Q: The target is a viral A-type inclusion protein from Pontibacter, possibly one domain of it: MKKYLLLLYLPLALLFACNTDATETADVKATLETQVLAIHDTAMEKMGDIIKLRRQLRSLHDTLQTQQADSTDLLVLQQEINSLNKADEEMMQWMRQYEAPDSLQHTEAMTYLQQELVKIERVQTLMDSTIQAAHITAQKYEQPK

The starting design is a 63-residue minibinder: QDEDFDDDDDEEEIETLLEYAEAALRLRSLKVAESILEDAEDYIGGYEEEYERLKKRLKELKA

Where do they meet?

A: On a mostly helical target surface, where Met44, Met47, Met91, Met92 and Met95 form a nonpolar patch beside Asp88. Target Ile51, Arg55 and Arg58 lie toward one end, His40 and Tyr98 toward the other. The binder's first helix runs along this site. All structures and binding effects here are computed, not measured.

Q: What does p.Glu12Val/p.Leu17Val/p.Glu19Gln/p.Arg26Met do to the binder?

A: It is predicted to impair binding. In the first helix, Val12 and Gln19 lose the salt bridges to target Arg58 and Arg96, and the shorter Val17 only grazes target Ile51. Met26 cannot make arginine's hydrogen bonds to the backbone of target Met95 and Tyr98. Any of these losses could contribute.

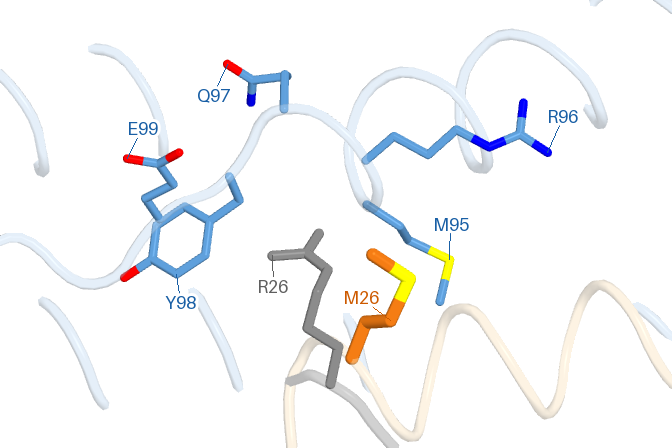
The site of p.Arg26Met near target Met95, Arg96 and Tyr98, with the old side chain gray, the new one orange and target residues blue. Only one of the repeated predictions is pictured each time, with dashes for its possible hydrogen bonds; the discussion ignores those that don't recur across predictions.

Q: And p.Leu27Asn on its own?

A: The edit is predicted to be severely damaging. Leu27, late in the first helix, rests against target His40, Met95 and Tyr98, whereas the variant has no reliable pose. Asparagine is similar in size but polar, which suggests this spot needs a nonpolar side chain.

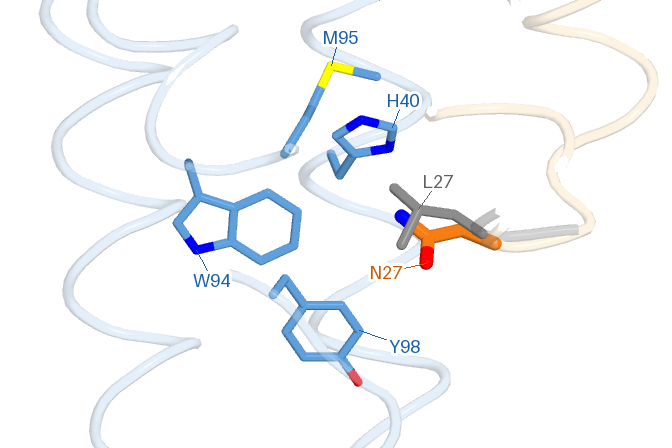
Position 27 in p.Leu27Asn, with target His40, Trp94, Met95 and Tyr98.

Q: What about p.Asp10Asn/p.Glu12Gly/p.Tyr20Ile/p.Leu27Tyr?

A: This variant is predicted to destabilize the complex greatly, and its placement is uncertain. It removes the acids that pair with target Arg55 and Arg58, takes away the ring that covers the methionine patch and hydrogen-bonds to target Asp88, and enlarges residue 27. No single cause can be separated out.

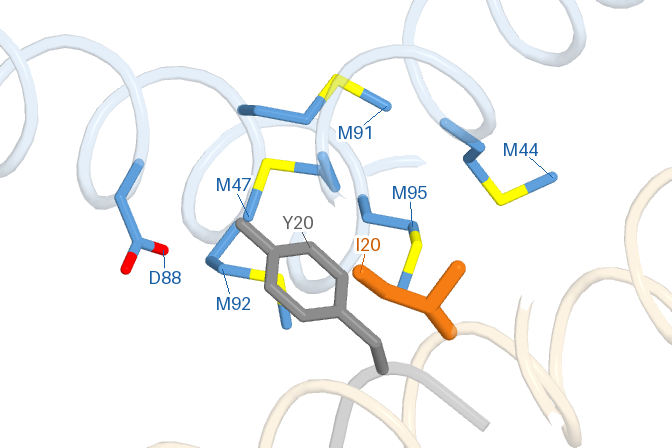
The edit p.Tyr20Ile amid the target's methionines and Asp88.

Q: How does p.Gln1Asp/p.Glu13Ala/p.Thr16Arg/p.Arg26Lys fare?

A: It is predicted to be tolerated, with no clear gain. Arg16 reaches farther than threonine, forming a salt bridge with target Asp88 and contacting Ile51 and Met92, though near the target's positive Arg54. Ala13 gives up the bridge to target Arg55, and Lys26 bonds to the backbone of target Arg96 in place of Met95 and Tyr98. Residue 1 stays off the interface. Gains and losses may cancel, and the starting design remains the incumbent.

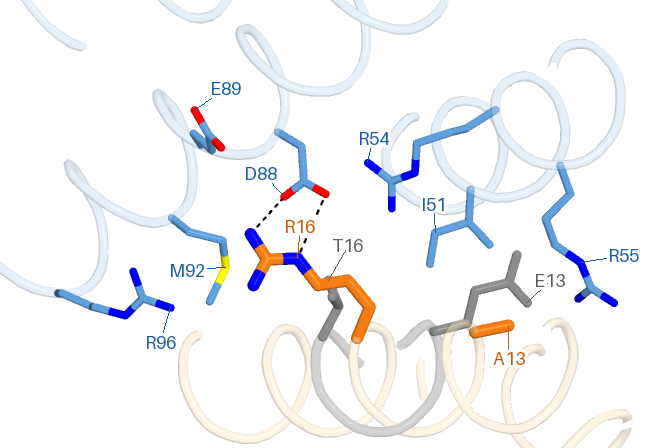
The edits p.Thr16Arg and p.Glu13Ala, with target Ile51, Arg54, Arg55, Asp88 and Met92.

Q: What happens with p.Leu27Ile?

A: It is predicted to improve binding, and the variant becomes the incumbent. Isoleucine keeps leucine's partners, target His40, Met95 and Tyr98. Elsewhere, binder Ala23 gains contact with target Met92 and binder Ser29 hydrogen-bonds to target His40, while binder Glu19 and Tyr20 lose some contacts. Branching closer to the backbone may seat the helix better, but the contacts alone do not settle it.

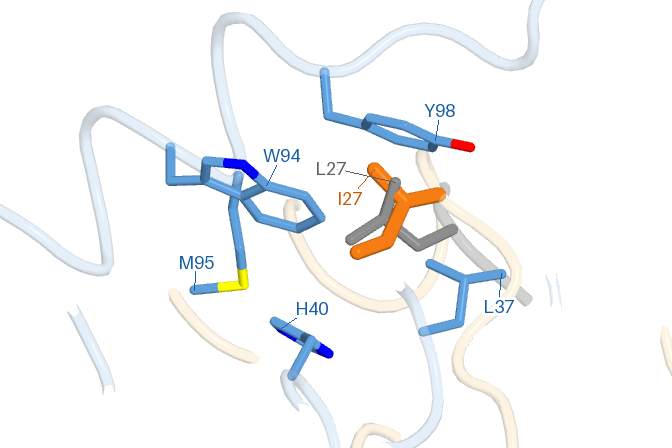
The edit p.Leu27Ile beside target Leu37, His40, Met95 and Tyr98.

Q: And p.Tyr20Phe, on top of Ile27?

A: This is predicted to stabilize the complex, so Phe20 is carried forward too. Dropping the hydroxyl costs the hydrogen bond to target Asp88 and contact with Ile51, but the ring now reaches target Met91 and Met95 as well as Met44, Met47 and Met92. Flexible methionines can mold around an aromatic ring, and that fit appears to outweigh the lost bond. Binder Glu13 also switches from target Arg55 to Arg54 and Arg58.

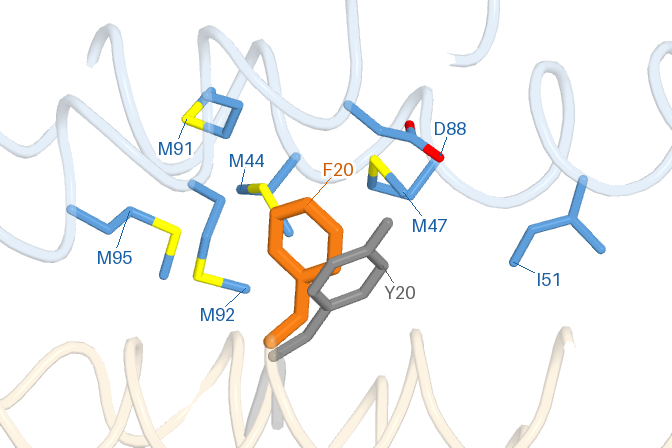
The edit p.Tyr20Phe within the target's methionine patch, next to Asp88.

Q: What comes of p.Glu12Leu/p.Glu13Asp/p.Phe20Tyr/p.Ala23Trp?

A: Binding is predicted to be strongly impaired. Leu12 loses target Arg58, and Asp13 pairs with target Arg55 in place of Arg54 and Arg58. Tyr20 regains its bond to target Asp88 but leaves Met91 and Met95. Trp23 adds contact with target Arg96, yet binder Arg26 loses its hydrogen bonds to the target backbone, perhaps displaced by the bulky indole.

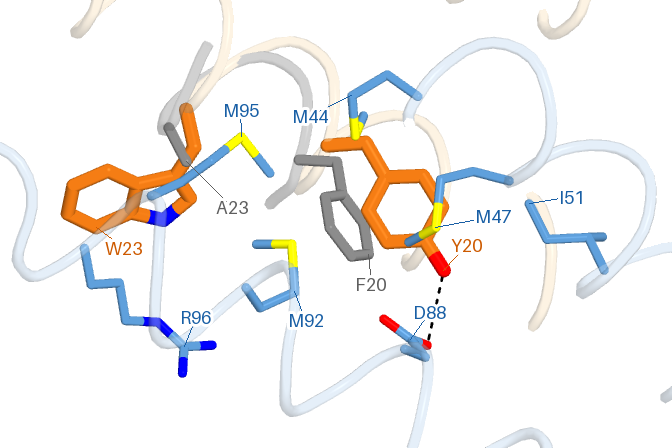
The edits p.Phe20Tyr and p.Ala23Trp, with target Asp88, Met92, Met95 and Arg96.

Q: How about p.Glu12Ala/p.Phe20His/p.Arg26Gly/p.Val32Leu?

A: The combination is predicted to be damaging. The smaller, polar His20 hydrogen-bonds to target Asp88 but no longer covers Met91 or Met95. Ala12 and Gly26 make no lasting target contact, and Leu32, in the second helix, keeps target Met44 while losing His40 and Asp41. A polar bond at position 20 again seems a poor trade, though the other edits blur the comparison.

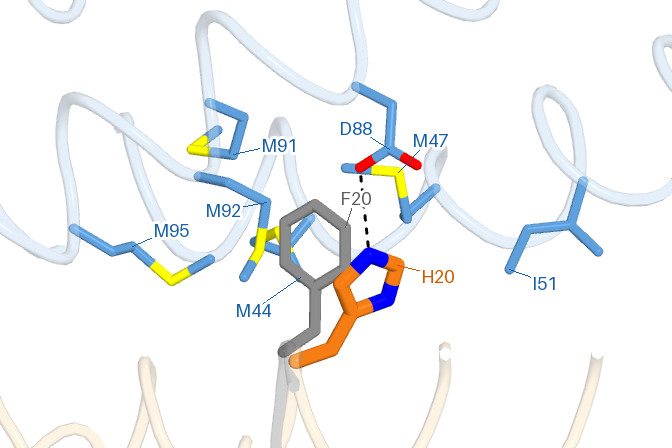
Position 20 in p.Phe20His, facing target Met44, Met47, Asp88 and Met92.

Q: What is the result of p.Glu13Met/p.Phe20Leu/p.Ala23Val/p.Ile36Leu?

A: It is predicted to destabilize the complex markedly. Of phenylalanine's target partners, Leu20 keeps only Met92 and Met95. Met13 lies against target Ile51 and Arg55 without a salt bridge, and Val23 loses target Met92. Leu36, in the second helix, settles against target Met44 without rescuing the variant. Nonpolar character alone is probably insufficient at position 20.

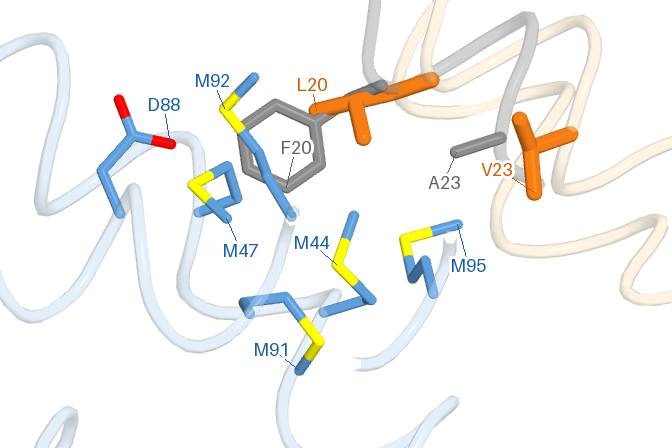
The edits p.Phe20Leu and p.Ala23Val against target Met44, Met47, Met92 and Met95.

Q: And p.Asp9Leu/p.Leu17Glu/p.Ala23Val/p.Ala24Leu?

A: The prediction is a large impairment of binding. Glu17 puts a charge where leucine met target Ile51, and that contact disappears. Val23 loses target Met92, Leu24 presses on target Met95, and residue 9 still has no steady partner. Binder Arg28 finds target Asp102 while binder Glu13 loses its contacts, suggesting that the helix shifts.

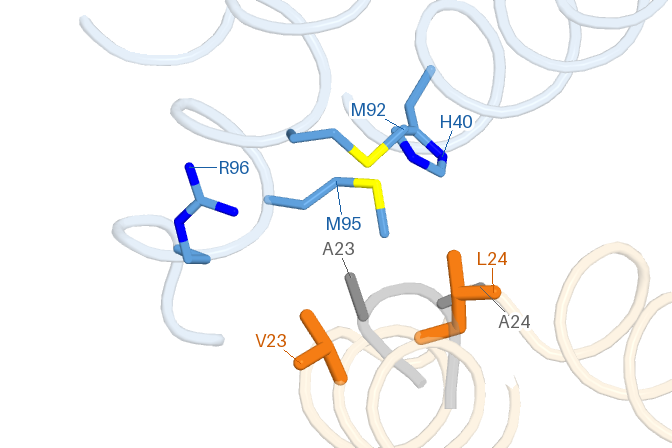
The edits p.Ala23Val and p.Ala24Leu near target His40, Met92, Met95 and Arg96.

Q: What does p.Asp8Glu do?

A: It is predicted to be tolerated, leaving binding essentially unchanged. Neither acid has a lasting target contact from this early part of the first helix, and the charge is the same. The incumbent keeps Asp8.

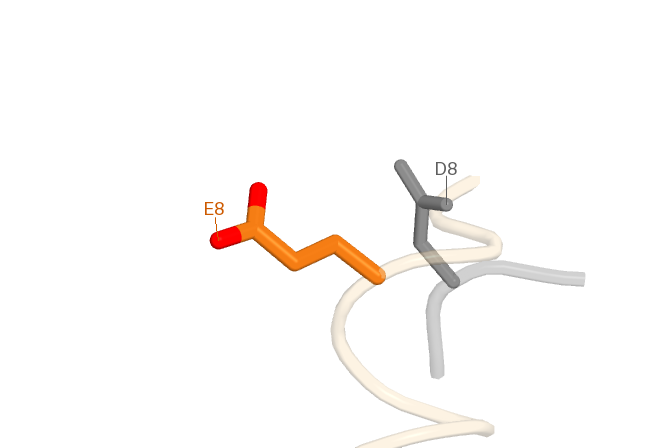
The edit p.Asp8Glu, with no target residue close enough to draw.

Q: And p.Ala24Phe?

A: This single edit is predicted to be highly damaging. Ala24 only brushes target Met95, and with phenylalanine no dependable pose emerges. The likely reason is lack of room: a light contact need not mean there is a cavity to fill.

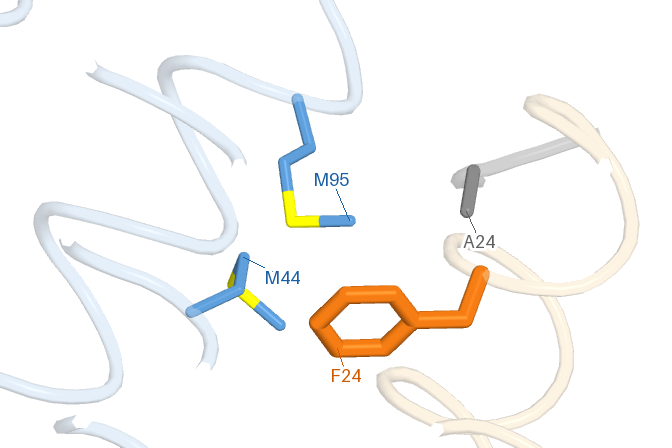
The edit p.Ala24Phe beside target Met44 and Met95.

Q: How does p.Asp9Glu/p.Ile14Val/p.Thr16Arg/p.Glu41Lys compare?

A: It is predicted to be advantageous, and all of its edits enter the incumbent. The longer Glu9 forms a salt bridge with target Arg55, which aspartate did not. Arg16 pairs with target Asp88 and lies on Met92, despite the nearby positive Arg96. Binder Glu13 returns to target Arg55, while binder residues 14 and 41 stay off the interface. The new charge pairs plausibly explain the gain, but no edit is isolated.

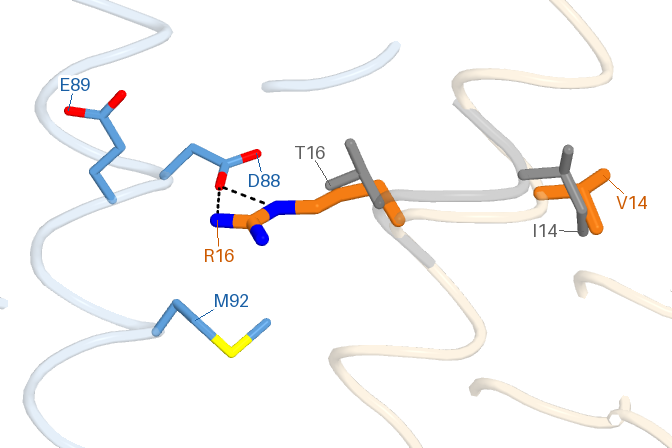
The edits p.Thr16Arg and p.Ile14Val, with target Asp88, Glu89 and Met92.

Q: What about p.Phe20Ala?

A: The complex is predicted to be greatly destabilized. Where the ring spans the methionine patch, a methyl group only skims target Met92 and Met95. As the sole edit, it shows how heavily the modelled interface depends on Phe20.

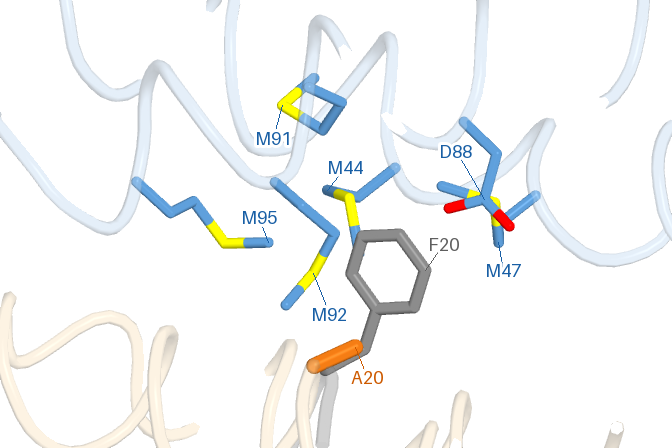
The edit p.Phe20Ala, with the target's methionines and Asp88.

Q: And p.Glu9Asp/p.Glu12Ala/p.Arg16Glu/p.Glu19Tyr?

A: These edits are predicted to impair binding. Asp9 hardly reaches target Arg55, and Ala12 loses target Arg58. Glu16 gains a salt bridge with target Arg54 but sets a negative charge beside Asp88, arginine's former partner. Tyr19 adds packing on target Met92, apparently too little to offset the poorer charge matching.

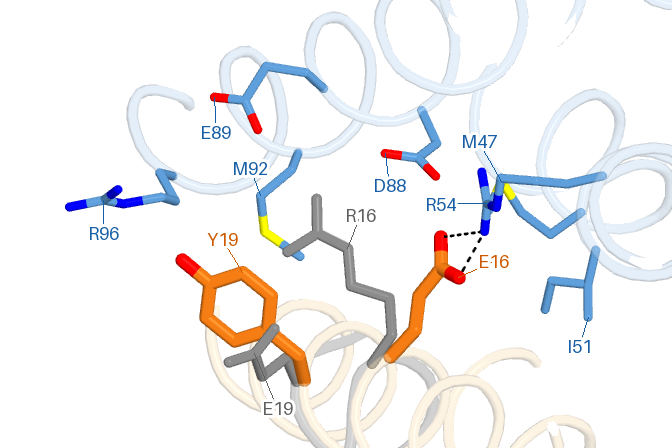
The edits p.Arg16Glu and p.Glu19Tyr near target Arg54, Asp88, Met92 and Arg96.

Q: What does p.Ala23Glu bring?

A: It is predicted to be tolerated, without a clear advantage. Glutamate retains alanine's contact with target Met95 and adds a salt bridge to Arg96, while binder Ile27 loses touch with target Met95. The effects may balance, so position 23 can accept a longer, flexible side chain. Ala23 stays.

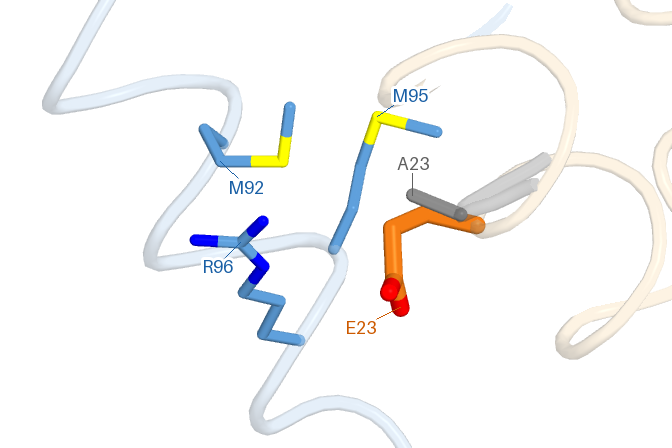
The edit p.Ala23Glu next to target Met92, Met95 and Arg96.

Q: How does p.Glu13Val/p.Arg16Tyr/p.Glu19Leu/p.Ile27Tyr fare?

A: It is predicted to be very damaging, with no trustworthy pose. Val13 and Tyr16 lack the charges that pair with target Arg55 and Asp88, and Leu19 replaces an acid that was scarcely in contact. Tyr27 may be too large for the space by target His40, Met95 and Tyr98. Both variants carrying it lack a clear pose, though both have other edits.

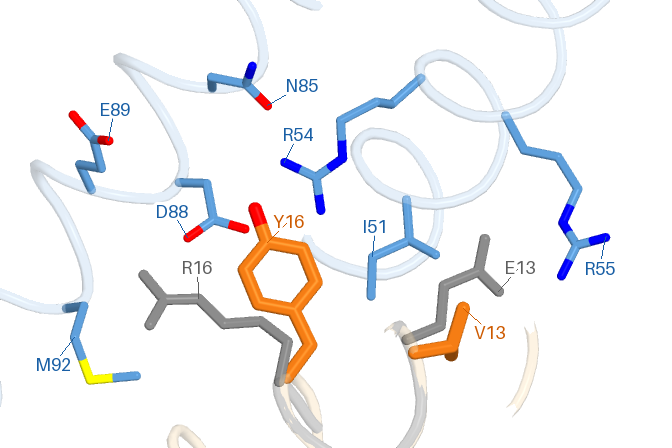
The edits p.Arg16Tyr and p.Glu13Val laid onto the incumbent's pose, with target Ile51, Arg55, Asp88 and Met92.

Q: Which design is best overall?

A: The incumbent, carrying p.Asp9Glu/p.Ile14Val/p.Thr16Arg/p.Tyr20Phe/p.Leu27Ile/p.Glu41Lys. It is predicted to bind far better than the start, with a confidently modelled interface.

Its sequence is: QDEDFDDDEDEEEVERLLEFAEAALRIRSLKVAESILEDAKDYIGGYEEEYERLKKRLKELKA

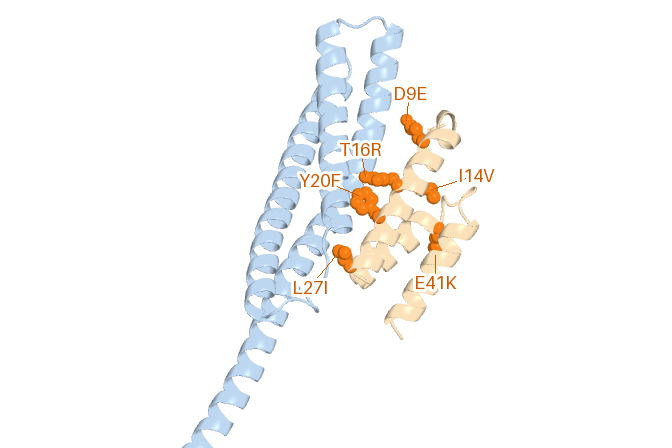
The whole final complex, with the target pale blue, the binder pale orange and side chains that differ from the start as orange spheres.

Q: What does this target want from a binder?

A: The predictions favor a helix with phenylalanine at position 20, spread across the target's methionines, and a compact nonpolar residue at 27, preferably isoleucine, against target His40, Met95 and Tyr98. Position 24 appears to need a small side chain, while 23 accepts alanine or glutamate.

The supporting positions are less certain, since their evidence comes from combined edits or modelled contacts. The favored design has acids at 6, 9, 10, 12 and 13 facing target Arg55 and Arg58, Arg16 paired with target Asp88, and Leu17 on target Ile51. Its Arg26 bonds to the backbone of target Met95, Arg96 and Tyr98, while Ser29 and Val32 meet target His40 and Asp41.

The predictions argue against shrinking the ring at 20 or making it polar, placing asparagine at 27 or adding bulk at 24. More tentatively, they disfavor tyrosine at 27, tryptophan or valine at 23, and stripping away the acids that face the target's arginines.